# Fitting a nanobody to an inhibitor I9 domain-containing protein

The nanobody covers a patch of loops and strands where aromatic and aliphatic side chains lie among charged ones. This surface belongs to an inhibitor I9 domain-containing protein from leotiomyceta, possibly shown here as a single domain.

Target: MADRVKVRYTYNTVEDFEQFNEQLREIIQQDTGEDAWIETRSLPPIGFSPPLSAEGVQKLKGLSGVRVEEIPDYE

Starting nanobody: QLQLVESGGGLVQAGGSMRLSCAASGTVEFFAMGWHRQAPGKQRELVAKIVLGEPSYDDSVKGRFTISRDNTKNTVYLQMNSLKVEDTAVYYCAAVTVYDIKERYWGQGTQVTVSS

In silico complex, binder last:
């Protein structure tokens, strides 16, 4: 059973969003096979990923100016 | 400040069906939503939750209950089929924030009574 986790991500600045959005979306698409997921309409947006592998999470955390955290547990 | 109001409870015969609704006073798109129940003399227990579109169920209700949400109406539903006397309880709607400080909100509850 793969240990996948949903994360929320945001960008430190609008410039960081403009710079890294395309790469971030590619990482998620390659890791999950999904090309759409929930994002706020704010600028920068806050995104809520599909379930990611540990490798996918680390790739996102490697993007400068992107903050990544696990979505809070319901319980 | 989110307010949750449950409705749809009542009396139903065993084997019957009932749909509970939970109306929220504001947008719930970025909340995890759940239904809990509490039978007399028992602890409140999680029945079903839906976290960003992914439902999850207690084993006692799998295959019989379905949680769903309509974000345009700020409403969460619990469809209950094949009801058993053991499902008799007060059902509570709950919401938990997923994007900021974790906050939990509760409704007032709605009684579901299943008669044999």

All structures and binding outcomes here come from computer prediction, with nothing measured in a laboratory. Numbering is sequential along each chain, without an antibody scheme.

Initially, binder F30 rests against target I38, T40 and F48, while binder A32, H36, L46, K49 and V96 surround target Y74. Each round makes replacements in the parent, the best binder so far.

## Round 1: F31L, D100N, K102R, E103R

Problem: If you try these replacements, what binding outcome do you anticipate?

Solution: A large predicted improvement, and this becomes the parent. In CDR1, L31 packs against target F48 and Y74, where F31 had no steady contact. The pose shifts: binder V51 gains target Y74 and binder L52 gains target I38, while binder F30 loses its packing. Binder R102 gives up lysine's hydrogen bonds, and N100 and R103 hold no steady contact. Leucine plausibly suits the aromatic patch, but no replacement is tested alone.

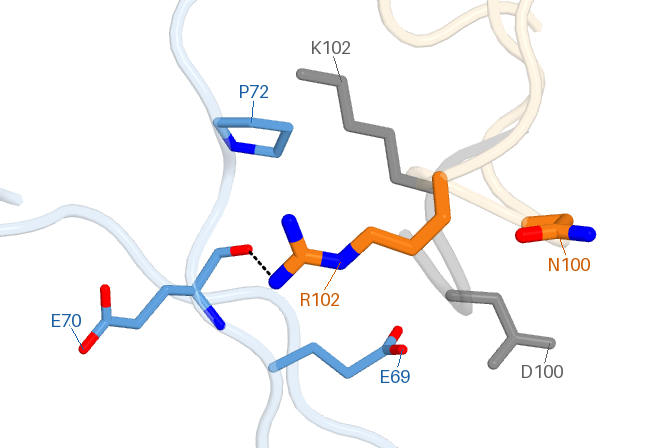
K102R and D100N near target E69, E70 and P72, with the old binder overlaid on the new pose (old side chains gray, new orange, target blue). These views use one predicted model apiece and draw its polar contacts as dashes; the text follows the consensus of the predictions, so the two can differ.

## Round 2: I101P, R102K

Problem: Label this variant's predicted binding as gain, loss or neutral.

Solution: A large loss, with no reliable pose. The parent's I101, in CDR3, packs against target R8, E69, I71 and P72 and forms a backbone hydrogen bond to target Y74. Proline, rigid and lacking an amide hydrogen, may disrupt this arrangement.

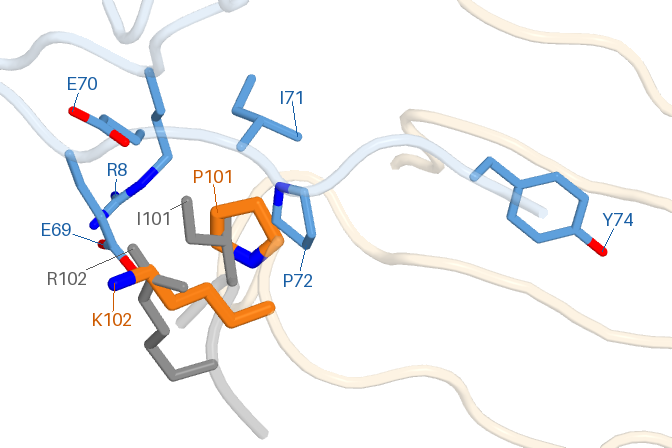
I101P and R102K beside target R8, E69, I71 and Y74.

## Round 3: V96W, V98E, I101N, R104L

Problem: Would one expect this variant to bind less well than the parent?

Solution: Yes, far weaker binding is expected, and its placement is uncertain. Binder V96 and V98 normally meet target Y74 and F48, respectively. Added bulk and charge probably suit those rings poorly, though all four replaced residues held contacts.

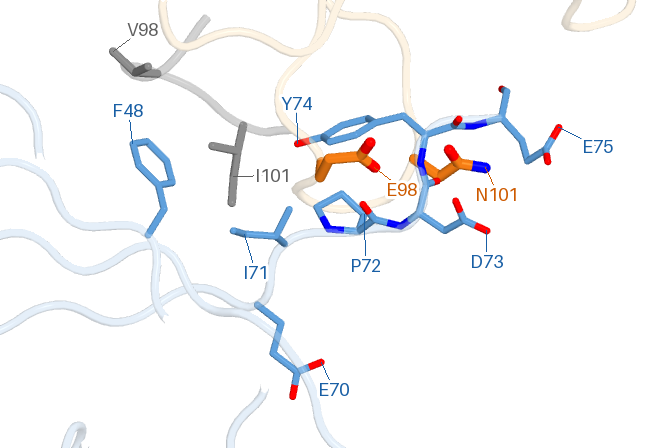
I101N and V98E overlaid on the parent's pose, near target F48, I71 and Y74.

## Round 4: V96L, V98K

Problem: Keep or toss, binding-wise?

Solution: Toss; predicted binding worsens greatly, and no convincing complex forms. Leucine may crowd target Y74, while lysine brings charge to the nonpolar contact with target F48.

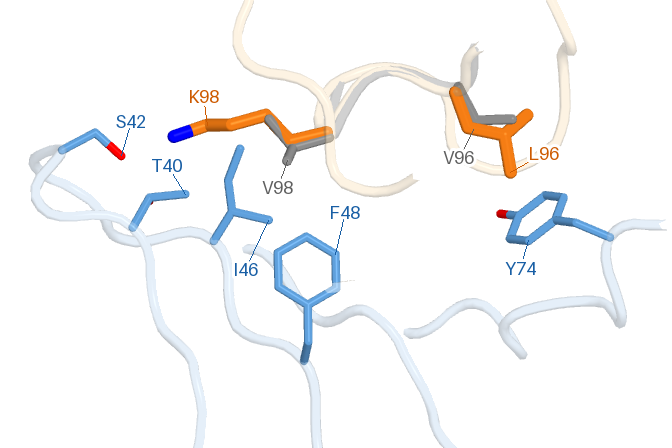
V96L and V98K on the parent's pose, near target I46, F48 and Y74.

## Round 5: L31Y, L52D

Problem: True or false: these replacements change predicted binding very little.

Solution: False; it deteriorates sharply, leaving no dependable pose. The parent's L52, in CDR2, covers target I38 and F48, where aspartate would be costly to bury. Tyrosine may also overfill the space of binder L31.

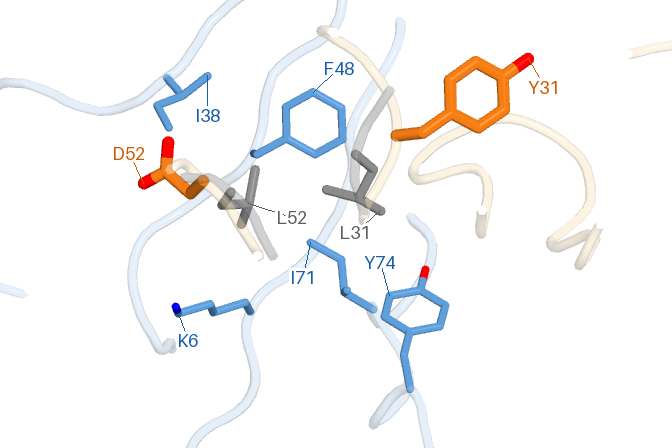
L52D and L31Y on the parent's pose, near target I38, F48 and Y74.

## Round 6: V96Y, Y99F, I101L, R104P

Problem: What would you anticipate for binding after these replacements?

Solution: A steep predicted decline, with the pose unresolved. In the parent, Y99 touches target I46, and R104 hydrogen-bonds to the backbone of target E75. Proline cannot donate that bond, and tyrosine at binder position 96 may crowd target Y74.

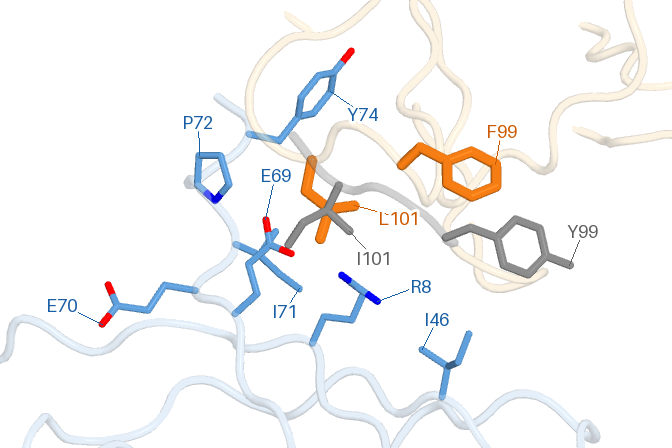
I101L and Y99F beside target R8, I46 and I71.

## Round 7: I101L, R102S

Problem: Is this a gain, a loss or neutral for binding?

Solution: A predicted loss. Binder L101 keeps isoleucine's contacts, but S102 loses arginine's glancing touch on target E69, E70 and P72, and binder V51 leaves target Y74. Either replacement could be responsible.

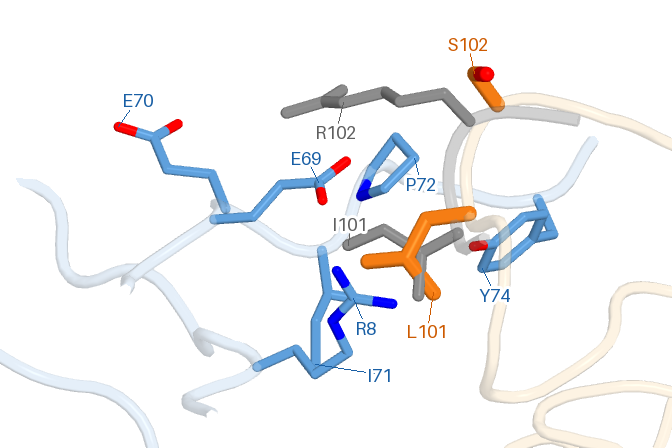
I101L and R102S beside target E69, E70, P72 and Y74.

## Round 8: E29R, I101V

Problem: Should this variant bind less well than the parent?

Solution: Yes, much weaker binding is predicted, without a trustworthy pose. Binder E29 only grazes target T40, though reversing its charge could matter. Valine may underfill the space of binder I101.

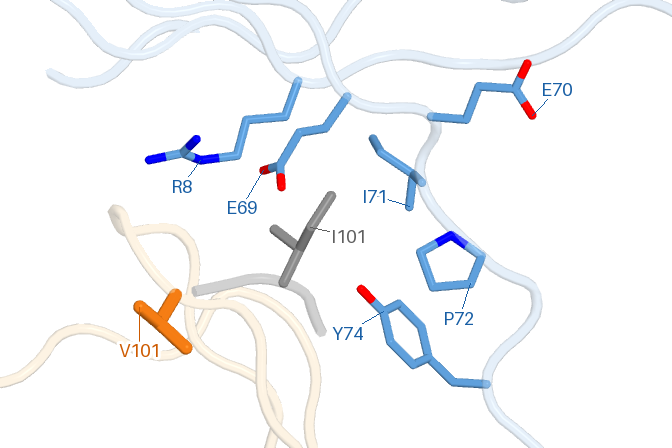
I101V on the parent's pose, near target R8, E69, I71 and P72.

## Round 9: L31F, L52F

Problem: For binding, keep or toss this pair?

Solution: Toss; modelled binding falls steeply, and no clear pose emerges. Both parent leucines touch target F48. Phenylalanine is also hydrophobic, so size or shape probably matters here.

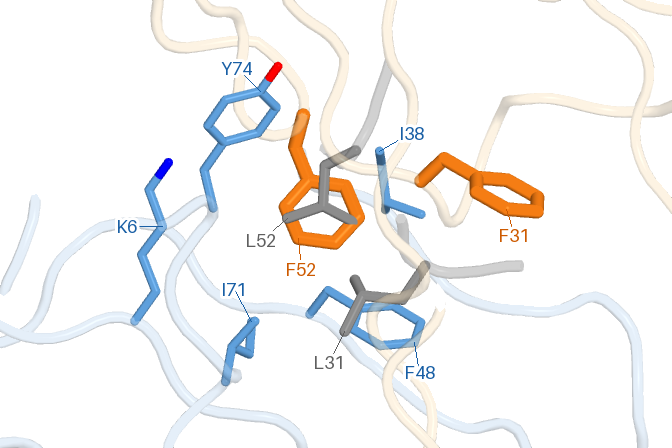
L52F and L31F beside target I38, F48 and Y74.

## Round 10: A32L, K49Q

Problem: True or false: predicted binding stays close to the parent's.

Solution: False; it is far worse, with no settled placement. Glutamine cannot preserve the salt bridge from binder K49 to target D73, and leucine may not fit where binder A32 meets target Y74.

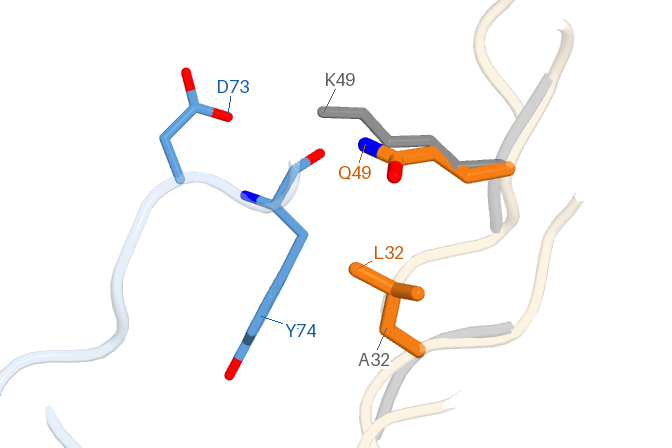
K49Q and A32L on the parent's pose, near target D73 and Y74.

## Round 11: L31Y, V51Y

Problem: If you try these tyrosines, what happens to binding?

Solution: A large predicted decline, and the complex is uncertain. Binder L31 and V51 both lean on target Y74, where larger rings may compete for room.

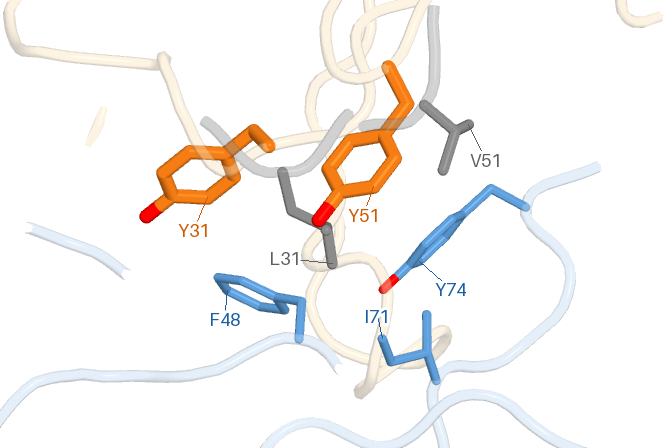
V51Y and L31Y on the parent's pose, near target F48, I71 and Y74.

## Round 12: N100D, R102K

Problem: Classify the effect on binding as gain, loss or neutral.

Solution: A predicted gain, making this the new parent. Whereas arginine only brushed the surface, binder K102 packs against target E69 and forms a salt bridge with it. Binder position 100 still has no steady contact, so the charge pair is the likelier explanation, although it is not isolated.

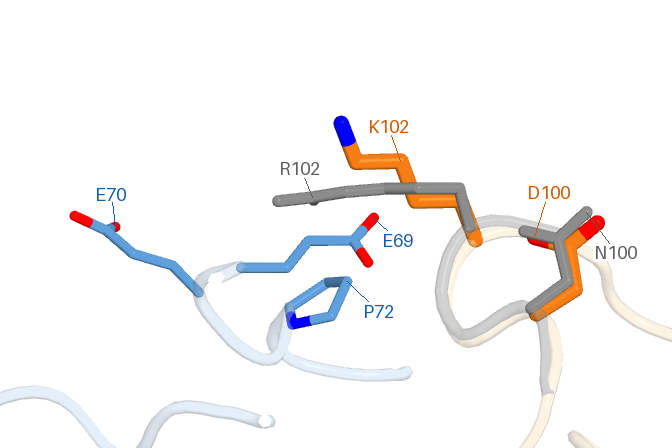
R102K and N100D beside target E69, E70 and P72.

## Round 13: V98Q, Y99F

Problem: Would you anticipate weaker binding than the parent's?

Solution: Yes, far weaker in the prediction, which offers no firm pose. Binder V98 and Y99 make backbone hydrogen bonds to target R8 and touch target F48 and I46, respectively. Polar glutamine may spoil this packing, and tyrosine's lost hydroxyl could contribute.

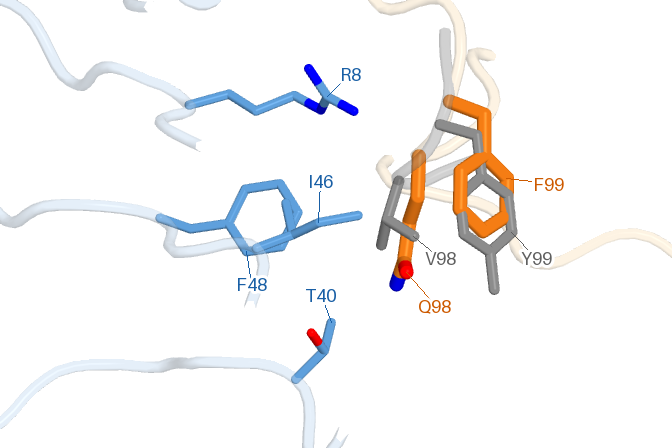
V98Q and Y99F beside target R8, I46 and F48.

## Round 14: L31F, I101K

Problem: Judged on binding, keep or toss?

Solution: Toss; expected binding is much poorer, with no reliable placement. Lysine at binder position 101 may be repelled by target R8, while phenylalanine undoes the leucine that meets target F48 and Y74.

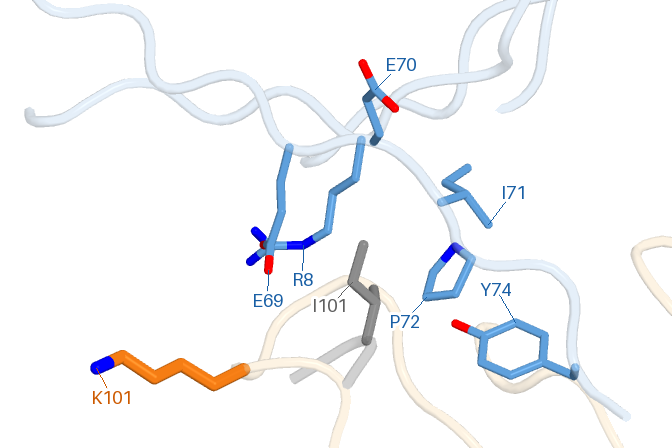
I101K on the parent's pose, near target R8, E69 and I71.

## Round 15: E29Y, L31W, V98D, Y99I

Problem: True or false: this set hardly alters binding.

Solution: False; predicted binding deteriorates severely, and the pose is undetermined. All four parent residues pack against the target. Bulky tryptophan and charged aspartate beside target F48 are plausible causes.

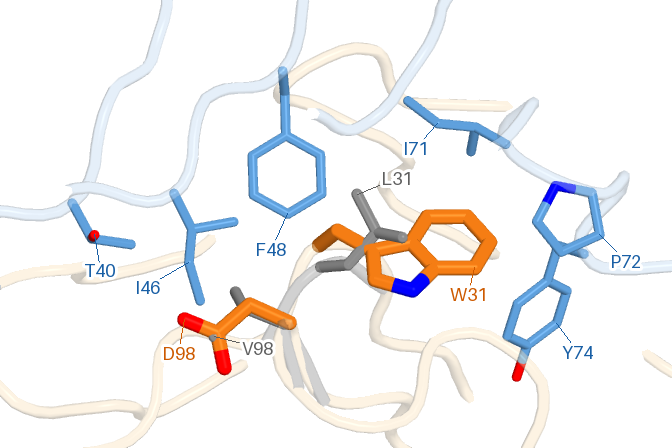
L31W and V98D beside target I46, F48 and Y74.

## Round 16: L52F, V98I, Y99R, I101L

Problem: What binding outcome do you expect from this combination?

Solution: A large predicted decline. Binder F52 adds contacts with target K6 and I71, and binder I98 retains valine's. However, binder R99 loses target I46, while binder L101 loses target P72 and the hydrogen bond to target Y74. The new packing apparently cannot offset a loosened CDR3.

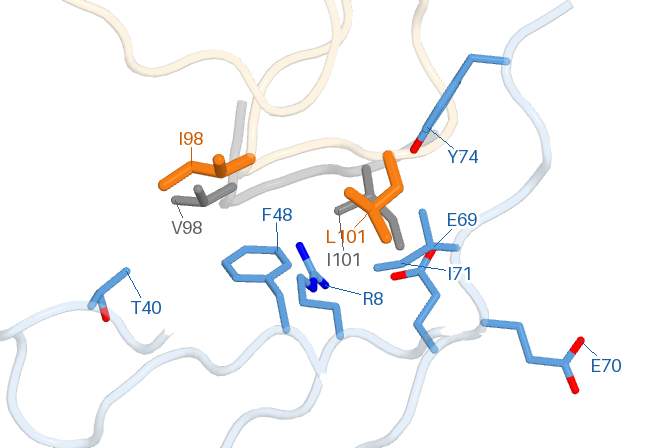
I101L and V98I beside target R8, F48, I71 and Y74.

## Round 17: V96P, Y99L

Problem: Label the binding change: gain, loss or neutral?

Solution: A heavy predicted loss, without a credible pose. Proline may distort CDR3 near target Y74, and leucine may not reproduce tyrosine's contact with target I46.

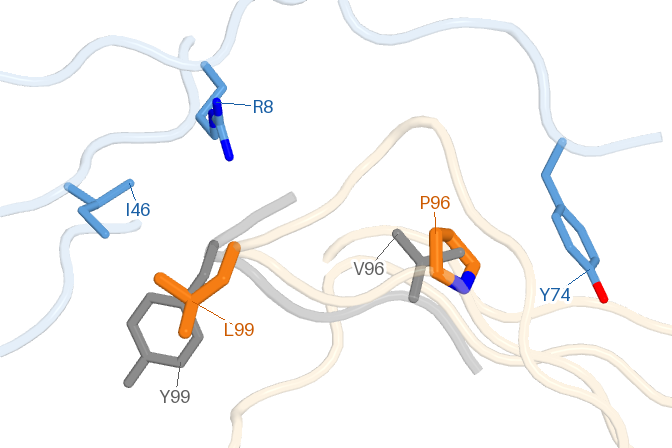
Y99L and V96P beside target R8, I46 and Y74.

## Round 18: L31G, A32S, V51A, L52I

Problem: Is this variant expected to bind less well than the parent?

Solution: Yes, far weaker binding is anticipated, and its position is unclear. Trimming binder L31 and V51 probably strips packing from target Y74, while serine adds polarity beside that ring.

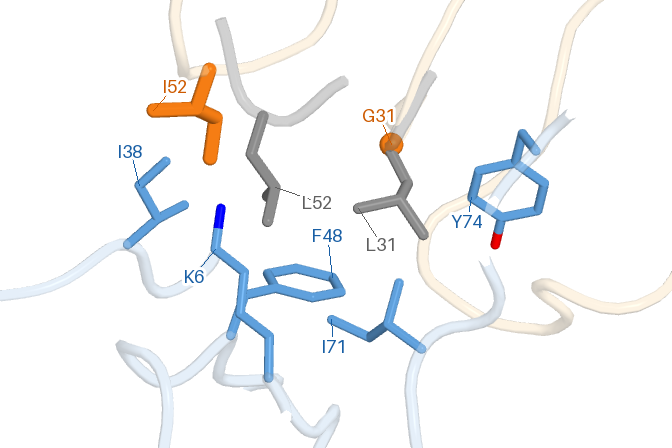
L52I and L31G on the parent's pose, near target I38, F48 and Y74.

## Round 19: E29D, L31Y, V51F, V96R

Problem: Binding-wise, would you keep or toss these?

Solution: Toss; computed binding worsens greatly, with no secure pose. Binder L31, V51 and V96 all touch target Y74, which may not accommodate larger rings and a charge.

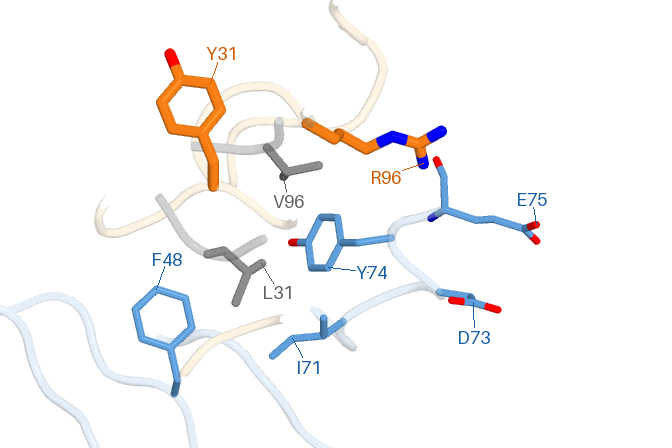
V96R and L31Y beside target F48, D73 and Y74.

## What this target wants

The best design comes from round 12: QLQLVESGGGLVQAGGSMRLSCAASGTVEFLAMGWHRQAPGKQRELVAKIVLGEPSYDDSVKGRFTISRDNTKNTVYLQMNSLKVEDTAVYYCAAVTVYDIKRRYWGQGTQVTVSS

Because that round restores binder D100 and K102, only F31L and E103R distinguish it from the start. Its predicted binding is far better, with moderate confidence in the interface.

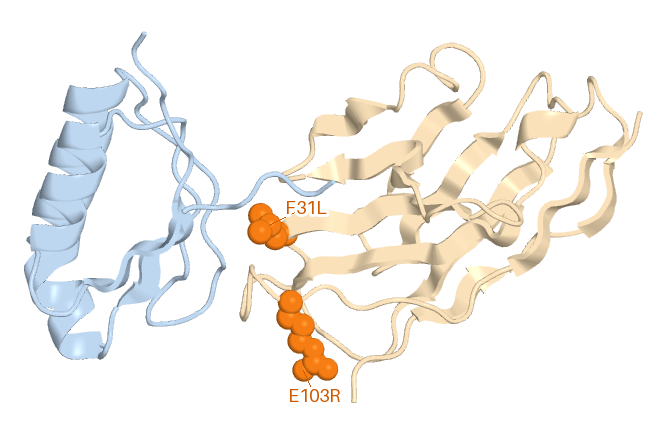
The final complex, with the target pale blue, the binder pale orange, and F31L and E103R as orange spheres.

The predictions favor compact nonpolar side chains around target F48 and Y74: binder L31, A32, V51, L52, V96 and V98. In CDR3, they favor isoleucine at 101 against target R8, E69, I71 and P72, tyrosine at 99 against target I46, and lysine at 102 paired with target E69. Binder K49 and R104 add hydrogen bonds to the backbone of the target's tail.

Since replacements always come in groups, these preferences remain inferences. The predictions argue against adding rings or charges to the nonpolar cluster, trimming its side chains, or putting proline in CDR3.